Biochemist: The target is a bacterial ester cyclase: MQDLLELNKAVVRRFNYEVLQDGNLDSFAEIMHPEFINRTAPPTADNGAQGMINTVKNVLHQAFPGLKVDILEQIAEGDLVSSRKTITGKHTGNLLGIPPTGLDIKIDVMDMVRLKDGQYLEHWGLNTIPLIIAQLKDAAERMAAEK

The starting minibinder is: MKKEEVKEKVENLGSNLNLAQQYVEEPEELREFMLADIREVKEDIKNSELSEEDKEEFKENMDELIKIVSEAEKFPDEVFKELMKIIKEVLDSI

Computed backbone of the complex, before any changes:
Amino acid sequence: MQDLLELNKAVVRRFNYEVLQDGNLDSFAEIMHPEFINRTAPPTADNGAQGMINTVKNVLHQAFPGLKVDILEQIAEGDLVSSRKTITGKHTGNLLGIPPTGLDIKIDVMDMVRLKDGQYLEHWGLNTIPLIIAQLKDAAERMAAEK
Amino acid sequence: MKKEEVKEKVENLGSNLNLAQQYVEEPEELREFMLADIREVKEDIKNSELSEEDKEEFKENMDELIKIVSEAEKFPDEVFKELMKIIKEVLDSI
């Protein structure tokens, strides 16, 4: 039981550093269970593994190339791992139509993963991306007005 | 822009619209984000290596998305189902 908790925490750490931070698709394929579901995805979104990696690759890495993930705390019980983490980077790419501002960003994230056989089965997440979007939009508008 | 790059742009549009749905709460901010993305993809299609027939068809699909987003008062899940249906039709045709 204690060994399972530590193994599950290690899988979540591997996802965060190798996949979310570094974009390693081989690691992603090994970590994701075939039946994975992102339970906090919108109803019309691809809530499977492909939807998750598309967001990581085509949104986060596009807007914040070279982003860094830091896991601040992890708690595990049963088949669940919860993480408090940050994503930091610099806004050097397009984000939902917002042109690059060059500003440093910090996204706070709380998520929970259910694992099965050492693979991601379910995910729930909350984060401050909406706050960051609002801040970057305001900054981009002020920069455009000051030309 | 090659066919595969256009397909990636349209896939990203679907992902970006769902991201905006998830993270942008105010309807007018959500509208602004979605229209900007859709218009960018429409321009990418125009400047692509697709056939002129495909460009016209997919431009019409983008115009349909723009119309729905522009005219909707709010953006409940049913509106997003309609948007995603149109995006899927484009992806299946590419």

Structural biologist: All the structures and binding changes here are computed predictions, not laboratory measurements.

Biochemist: What does mutating the binder's Gln21 to Glu do?

Structural biologist: Gln21 is in helix 1, and its contacts are unknown because the starting design has no reliable placement on the target. The variant is predicted to bind worse. Its placement is also uncertain, so contacts cannot explain why.

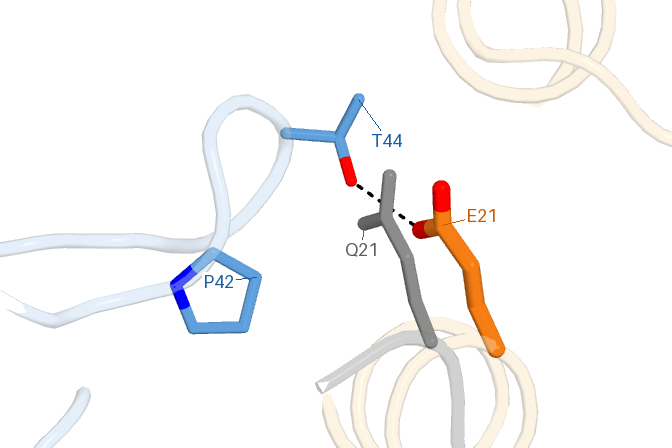
Gln21 to Glu near target Pro42 and Thr44, with the old side chain gray, the new one orange and target residues blue. Throughout, dashed lines are the polar contacts of just the one model drawn; some don't hold up in repeat predictions, and the text doesn't count them.

Biochemist: And Phe33 to Gln, in helix 2?

Structural biologist: Phe33 likewise has no known partners yet. Predicted binding is worse, so the start remains the running best. Swapping an aromatic ring for a polar amide yields no dependable pose to interpret.

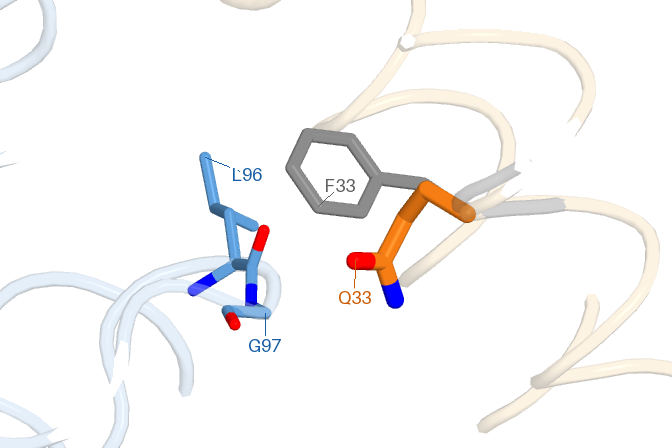
Phe33 to Gln near target Leu96 and Gly97, with the old binder overlaid on the new pose.

Biochemist: What about Leu19 to Phe?

Structural biologist: Leu19 lies in helix 1, again with unknown contacts. This variant is predicted to bind better and becomes the running best. A defined pose appears, with Phe19 nestled against target Thr55, Val59, Leu60, Leu96 and Ile129. The larger ring probably fills this mostly hydrophobic patch more fully than leucine, anchoring the helix.

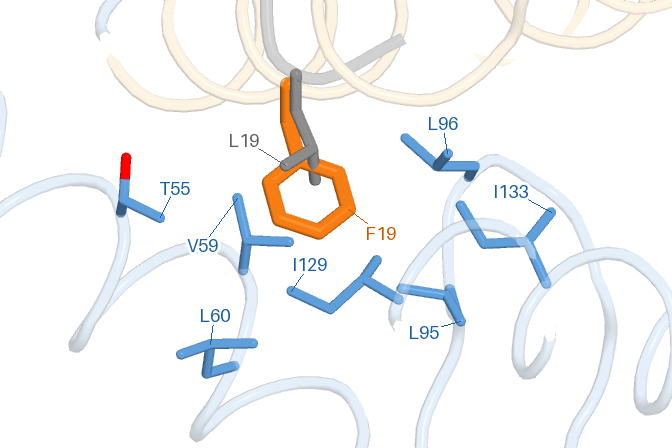
Leu19 to Phe among target Thr55, Val59, Leu60, Leu96 and Ile129.

Biochemist: With Phe19 in place, how does Glu11 to Lys fare?

Structural biologist: Glu11, in helix 1, makes no consistent target contact. Predicted binding is about the same, and the mutation is not kept. Lysine finds no steady partner either, which may be why reversing the charge matters little, although binder Ser15 loses its hydrogen bond to target Asn58.

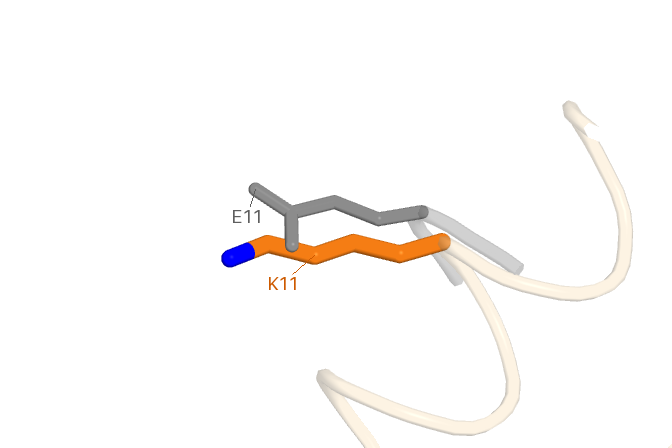
Glu11 to Lys, with no target residue close enough to draw.

Biochemist: What happens with Ser15 to Tyr?

Structural biologist: In the running best, Ser15 makes that bond from helix 1 to target Asn58. The variant is predicted to bind about as well, so serine stays. Tyrosine hydrogen-bonds to target Asn54 and rests against both Asn54 and Asn58. Binder Asn18 gains a hydrogen bond to target Thr44, while binder Asn12 loses its packing against Asn58. The gains and losses plausibly cancel.

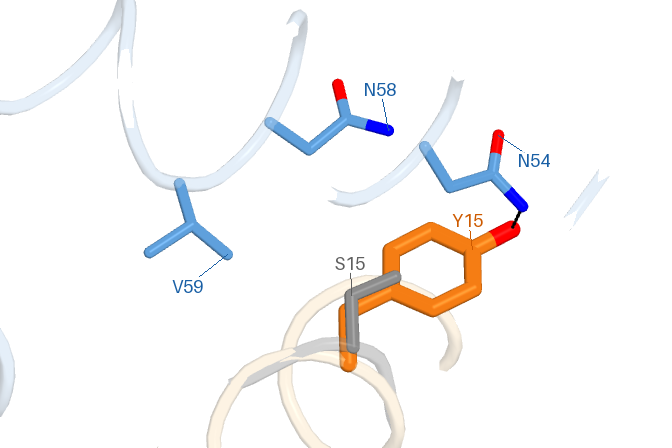
Ser15 to Tyr beside target Asn54, Asn58 and Val59.

Biochemist: And Asn18 to Val together with Asp77 to Phe?

Structural biologist: Asn18, in helix 1, touches target Ala45, while Asp77, in helix 4, lies against Pro43 and Thr44 of the same target loop. The pair is predicted to bind far worse and is dropped. The pose becomes uncertain. This loop may prefer small polar neighbours to hydrophobic ones, but neither mutation can be blamed individually.

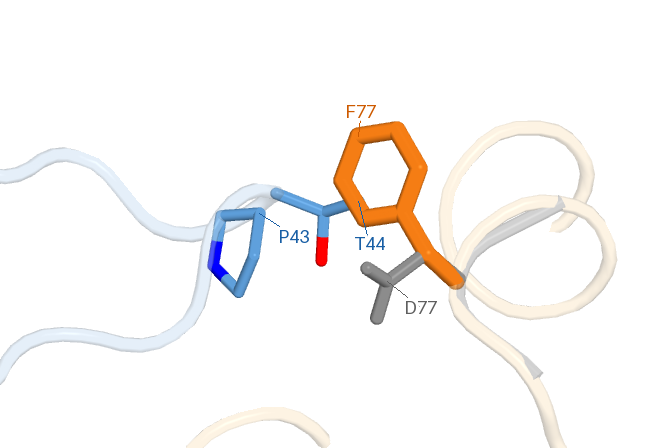
Asp77 to Phe near target Pro43 and Thr44, with the variant overlaid on the earlier pose.

Biochemist: What does Phe19 to Gly do?

Structural biologist: Phe19 occupies the target patch around Val59, Leu60 and Ile129. With glycine, predicted binding is far worse, so phenylalanine stays. The binder no longer settles reliably, probably because glycine leaves the patch empty and may also loosen helix 1. Together with the leucine comparison, this suggests that hydrophobic bulk matters here.

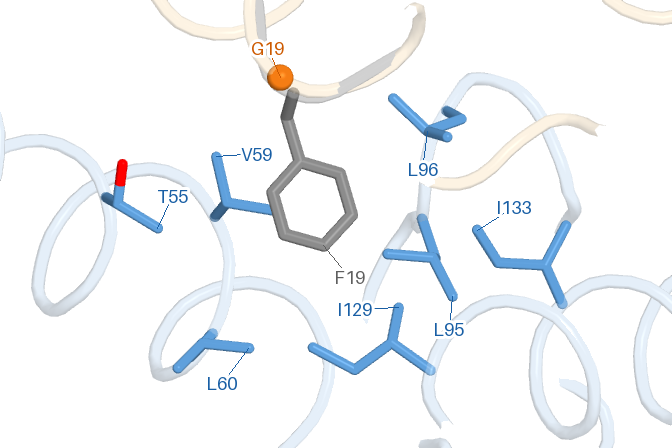
Phe19 to Gly, overlaid on the earlier pose, among target Thr55, Val59, Leu60, Leu96 and Ile129.

Biochemist: How about Phe33 to Asn?

Structural biologist: In the running best, Phe33 contacts target Leu96, Ile98, Ile133 and Lys137. The variant is predicted to bind far worse and is set aside. No trustworthy pose remains. A short polar amide probably covers this greasy surface poorly, which also fits the earlier glutamine result.

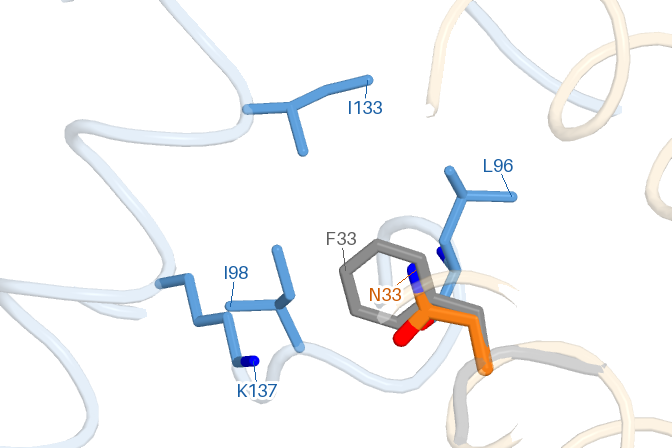
Phe33 to Asn, overlaid on the earlier pose, near target Leu96, Ile98, Ile133 and Lys137.

Biochemist: What about Asn18 to Leu with Ala20 to Leu?

Structural biologist: Both are in helix 1, where Asn18 meets target Ala45 and Ala20 meets target Leu96. Modelled binding is far worse, and neither is kept. The placement turns unreliable. Leucine might crowd position 20 or remove useful polarity at 18, but the effects cannot be separated.

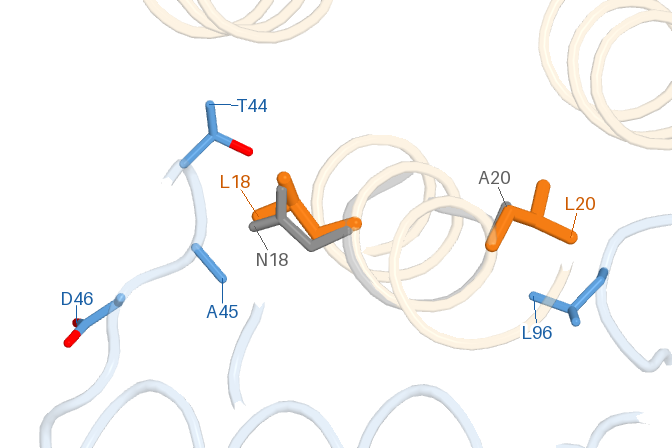
Asn18 to Leu and Ala20 to Leu near target Thr44, Ala45, Asp46 and Leu96.

Biochemist: And Gln22 to Ser?

Structural biologist: From helix 1, Gln22 hydrogen-bonds to the backbone of target Thr40 and leans on target Pro42. The prediction is worse binding, so glutamine stays. The variant has no clear pose, perhaps because serine is too short to reach that backbone.

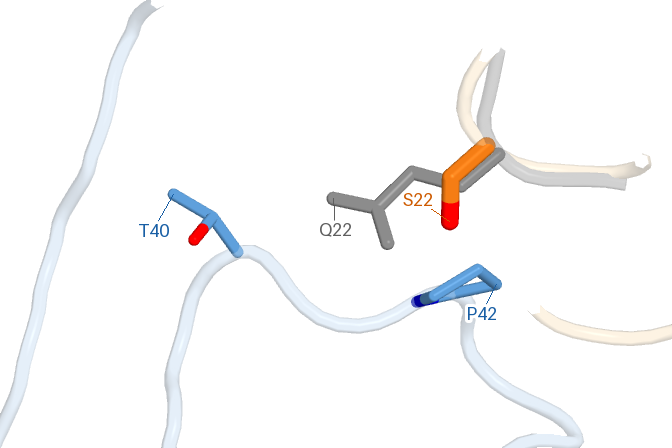
Gln22 to Ser beside target Thr40 and Pro42.

Biochemist: What comes of Gln21 to Glu combined with Asp37 to Thr?

Structural biologist: Gln21 now rests against target Pro42 and hydrogen-bonds to target Thr44. Asp37, in helix 2, only grazes target Leu96 and Gly97. This variant is predicted to bind far better, and both mutations join the running best. The new residues make the same contacts as the old, so contacts do not explain the gain. Glu21 alone is predicted to hurt the starting design, but that design lacks Phe19, so the credit cannot simply go to Thr37.

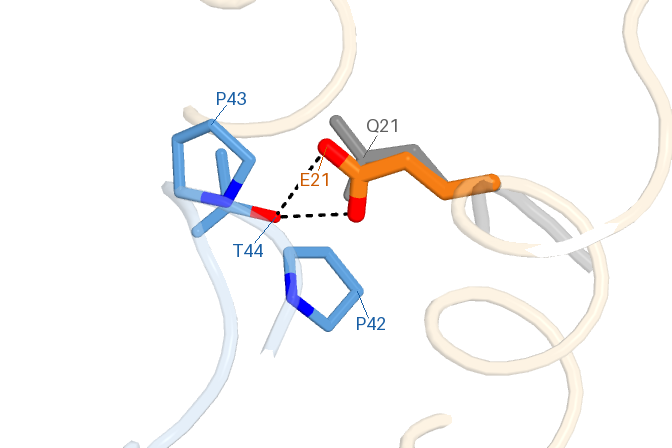
Gln21 to Glu beside target Pro42, Pro43 and Thr44.

Biochemist: How does Glu11 to Lys fare in this background?

Structural biologist: Glu11 now brushes target Asn58. Predicted binding is essentially unchanged, and glutamate stays. Lysine makes the same faint contact, suggesting that the position is too peripheral for its charge to matter much.

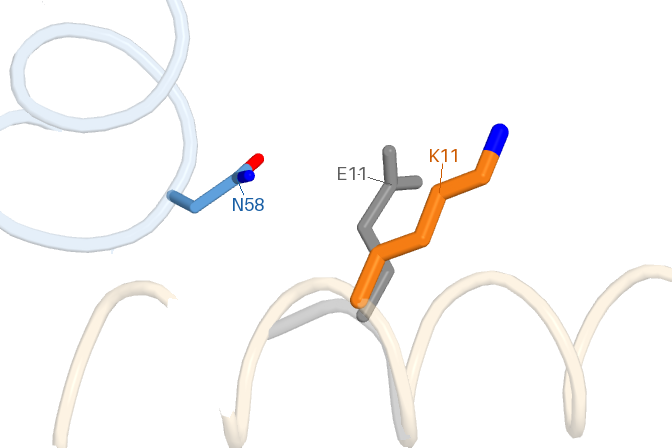
Glu11 to Lys near target Asn58.

Biochemist: What about Val24 to Leu?

Structural biologist: Val24 sits in a binder loop, in marginal contact with target Leu96 and Ile133. The variant is predicted to bind worse and is not carried forward. Leucine settles against target Leu96, but binder Ala20 loses its contact there, and binder Gln22 loses its bond to the target Thr40 backbone. Binder Tyr23 trades packing against target Asn127 for Ile133. Binder Asn12 gains a hydrogen bond to target Asn58, and binder Phe33 reaches target Gly97. The extra bulk may shift helix 1, costing more than it gains.

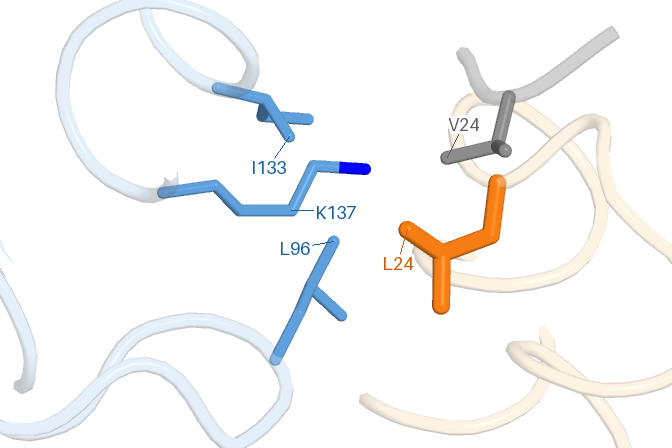
Val24 to Leu near target Leu96, Ile133 and Lys137.

Biochemist: And Lys9 to Gln?

Structural biologist: Lys9, in helix 1, has no lasting target contact. There is no appreciable change in predicted binding, so lysine remains. Glutamine also lacks a partner, presumably because the position lies outside the interface.

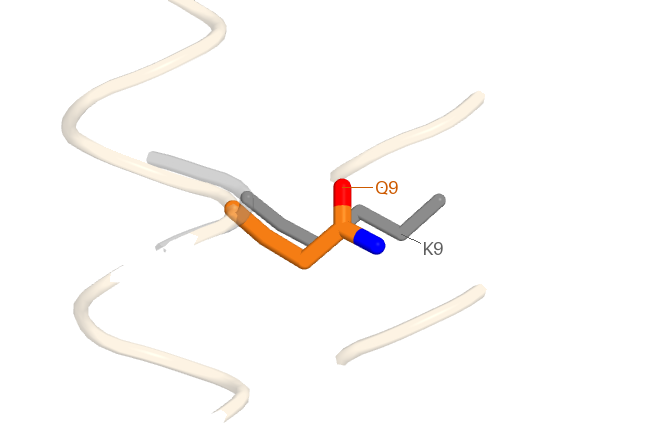
Lys9 to Gln, with no target residue near enough to show.

Biochemist: What does Phe33 to Met do?

Structural biologist: Phe33 still lies against target Leu96, Ile98, Ile133 and Lys137. The variant is predicted to bind better and becomes the running best. Methionine keeps those partners. Binder Asn12 gains a hydrogen bond to target Asn58, while binder Glu21 and Glu29 gain packing against target Thr44 and Lys137, respectively. Unlike glutamine or asparagine, methionine preserves hydrophobic character, and its flexibility may let the helices seat more closely than a rigid ring allows.

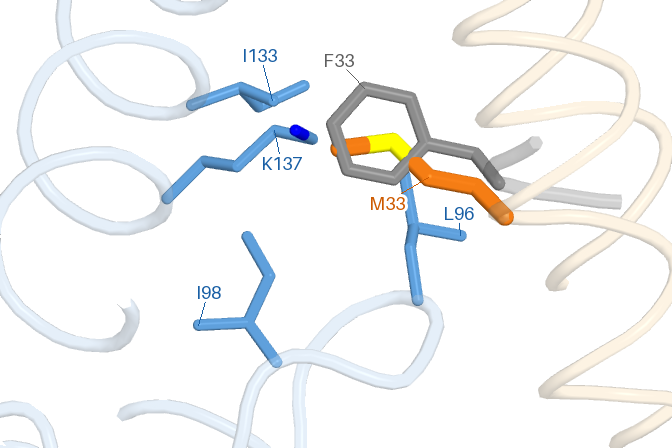
Phe33 to Met among target Leu96, Ile98, Ile133 and Lys137.

Biochemist: Which design is best overall?

Structural biologist: The one combining Leu19 to Phe, Gln21 to Glu, Phe33 to Met and Asp37 to Thr. It is predicted to bind far better than the start, with a confidently modelled interface.

Its sequence is: MKKEEVKEKVENLGSNLNFAEQYVEEPEELREMMLATIREVKEDIKNSELSEEDKEEFKENMDELIKIVSEAEKFPDEVFKELMKIIKEVLDSI

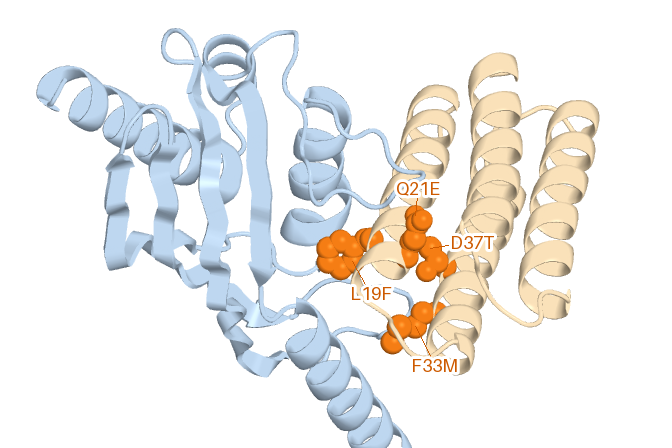
The whole final complex, with the target pale blue, the binder pale orange and side chains that differ from the start as orange spheres.

Biochemist: So what does this target want from a binder?

Structural biologist: The predictions favor hydrophobic anchors on neighbouring helices: a large aromatic at binder position 19 for the target patch around Val59, Leu60 and Ile129, and a flexible nonpolar chain at 33 for target Leu96, Ile98 and Ile133.

Around these, they favor a polar rim. In the final model, binder Asn12 and Ser15 hydrogen-bond to target Asn58, binder Asn18 and Glu21 to target Thr44, binder Gln22 to the target Thr40 backbone, binder Tyr23 to target Asn127, and binder Glu40 to target Asn94. Binder Glu32 forms a salt bridge with target Lys137, though it lies near the like-charged target Glu141. Binder Asp77 and Phe80 rest against target Pro43 and Thr44, respectively.

On the binder, Glu21 and Thr37 are favored as a pair, while the changes at 9, 11 and 15 matter little. The predictions argue against shrinking 19 or 22, placing polar amides at 33, enlarging 24, or making 18 hydrophobic alongside a bulkier 20 or 77.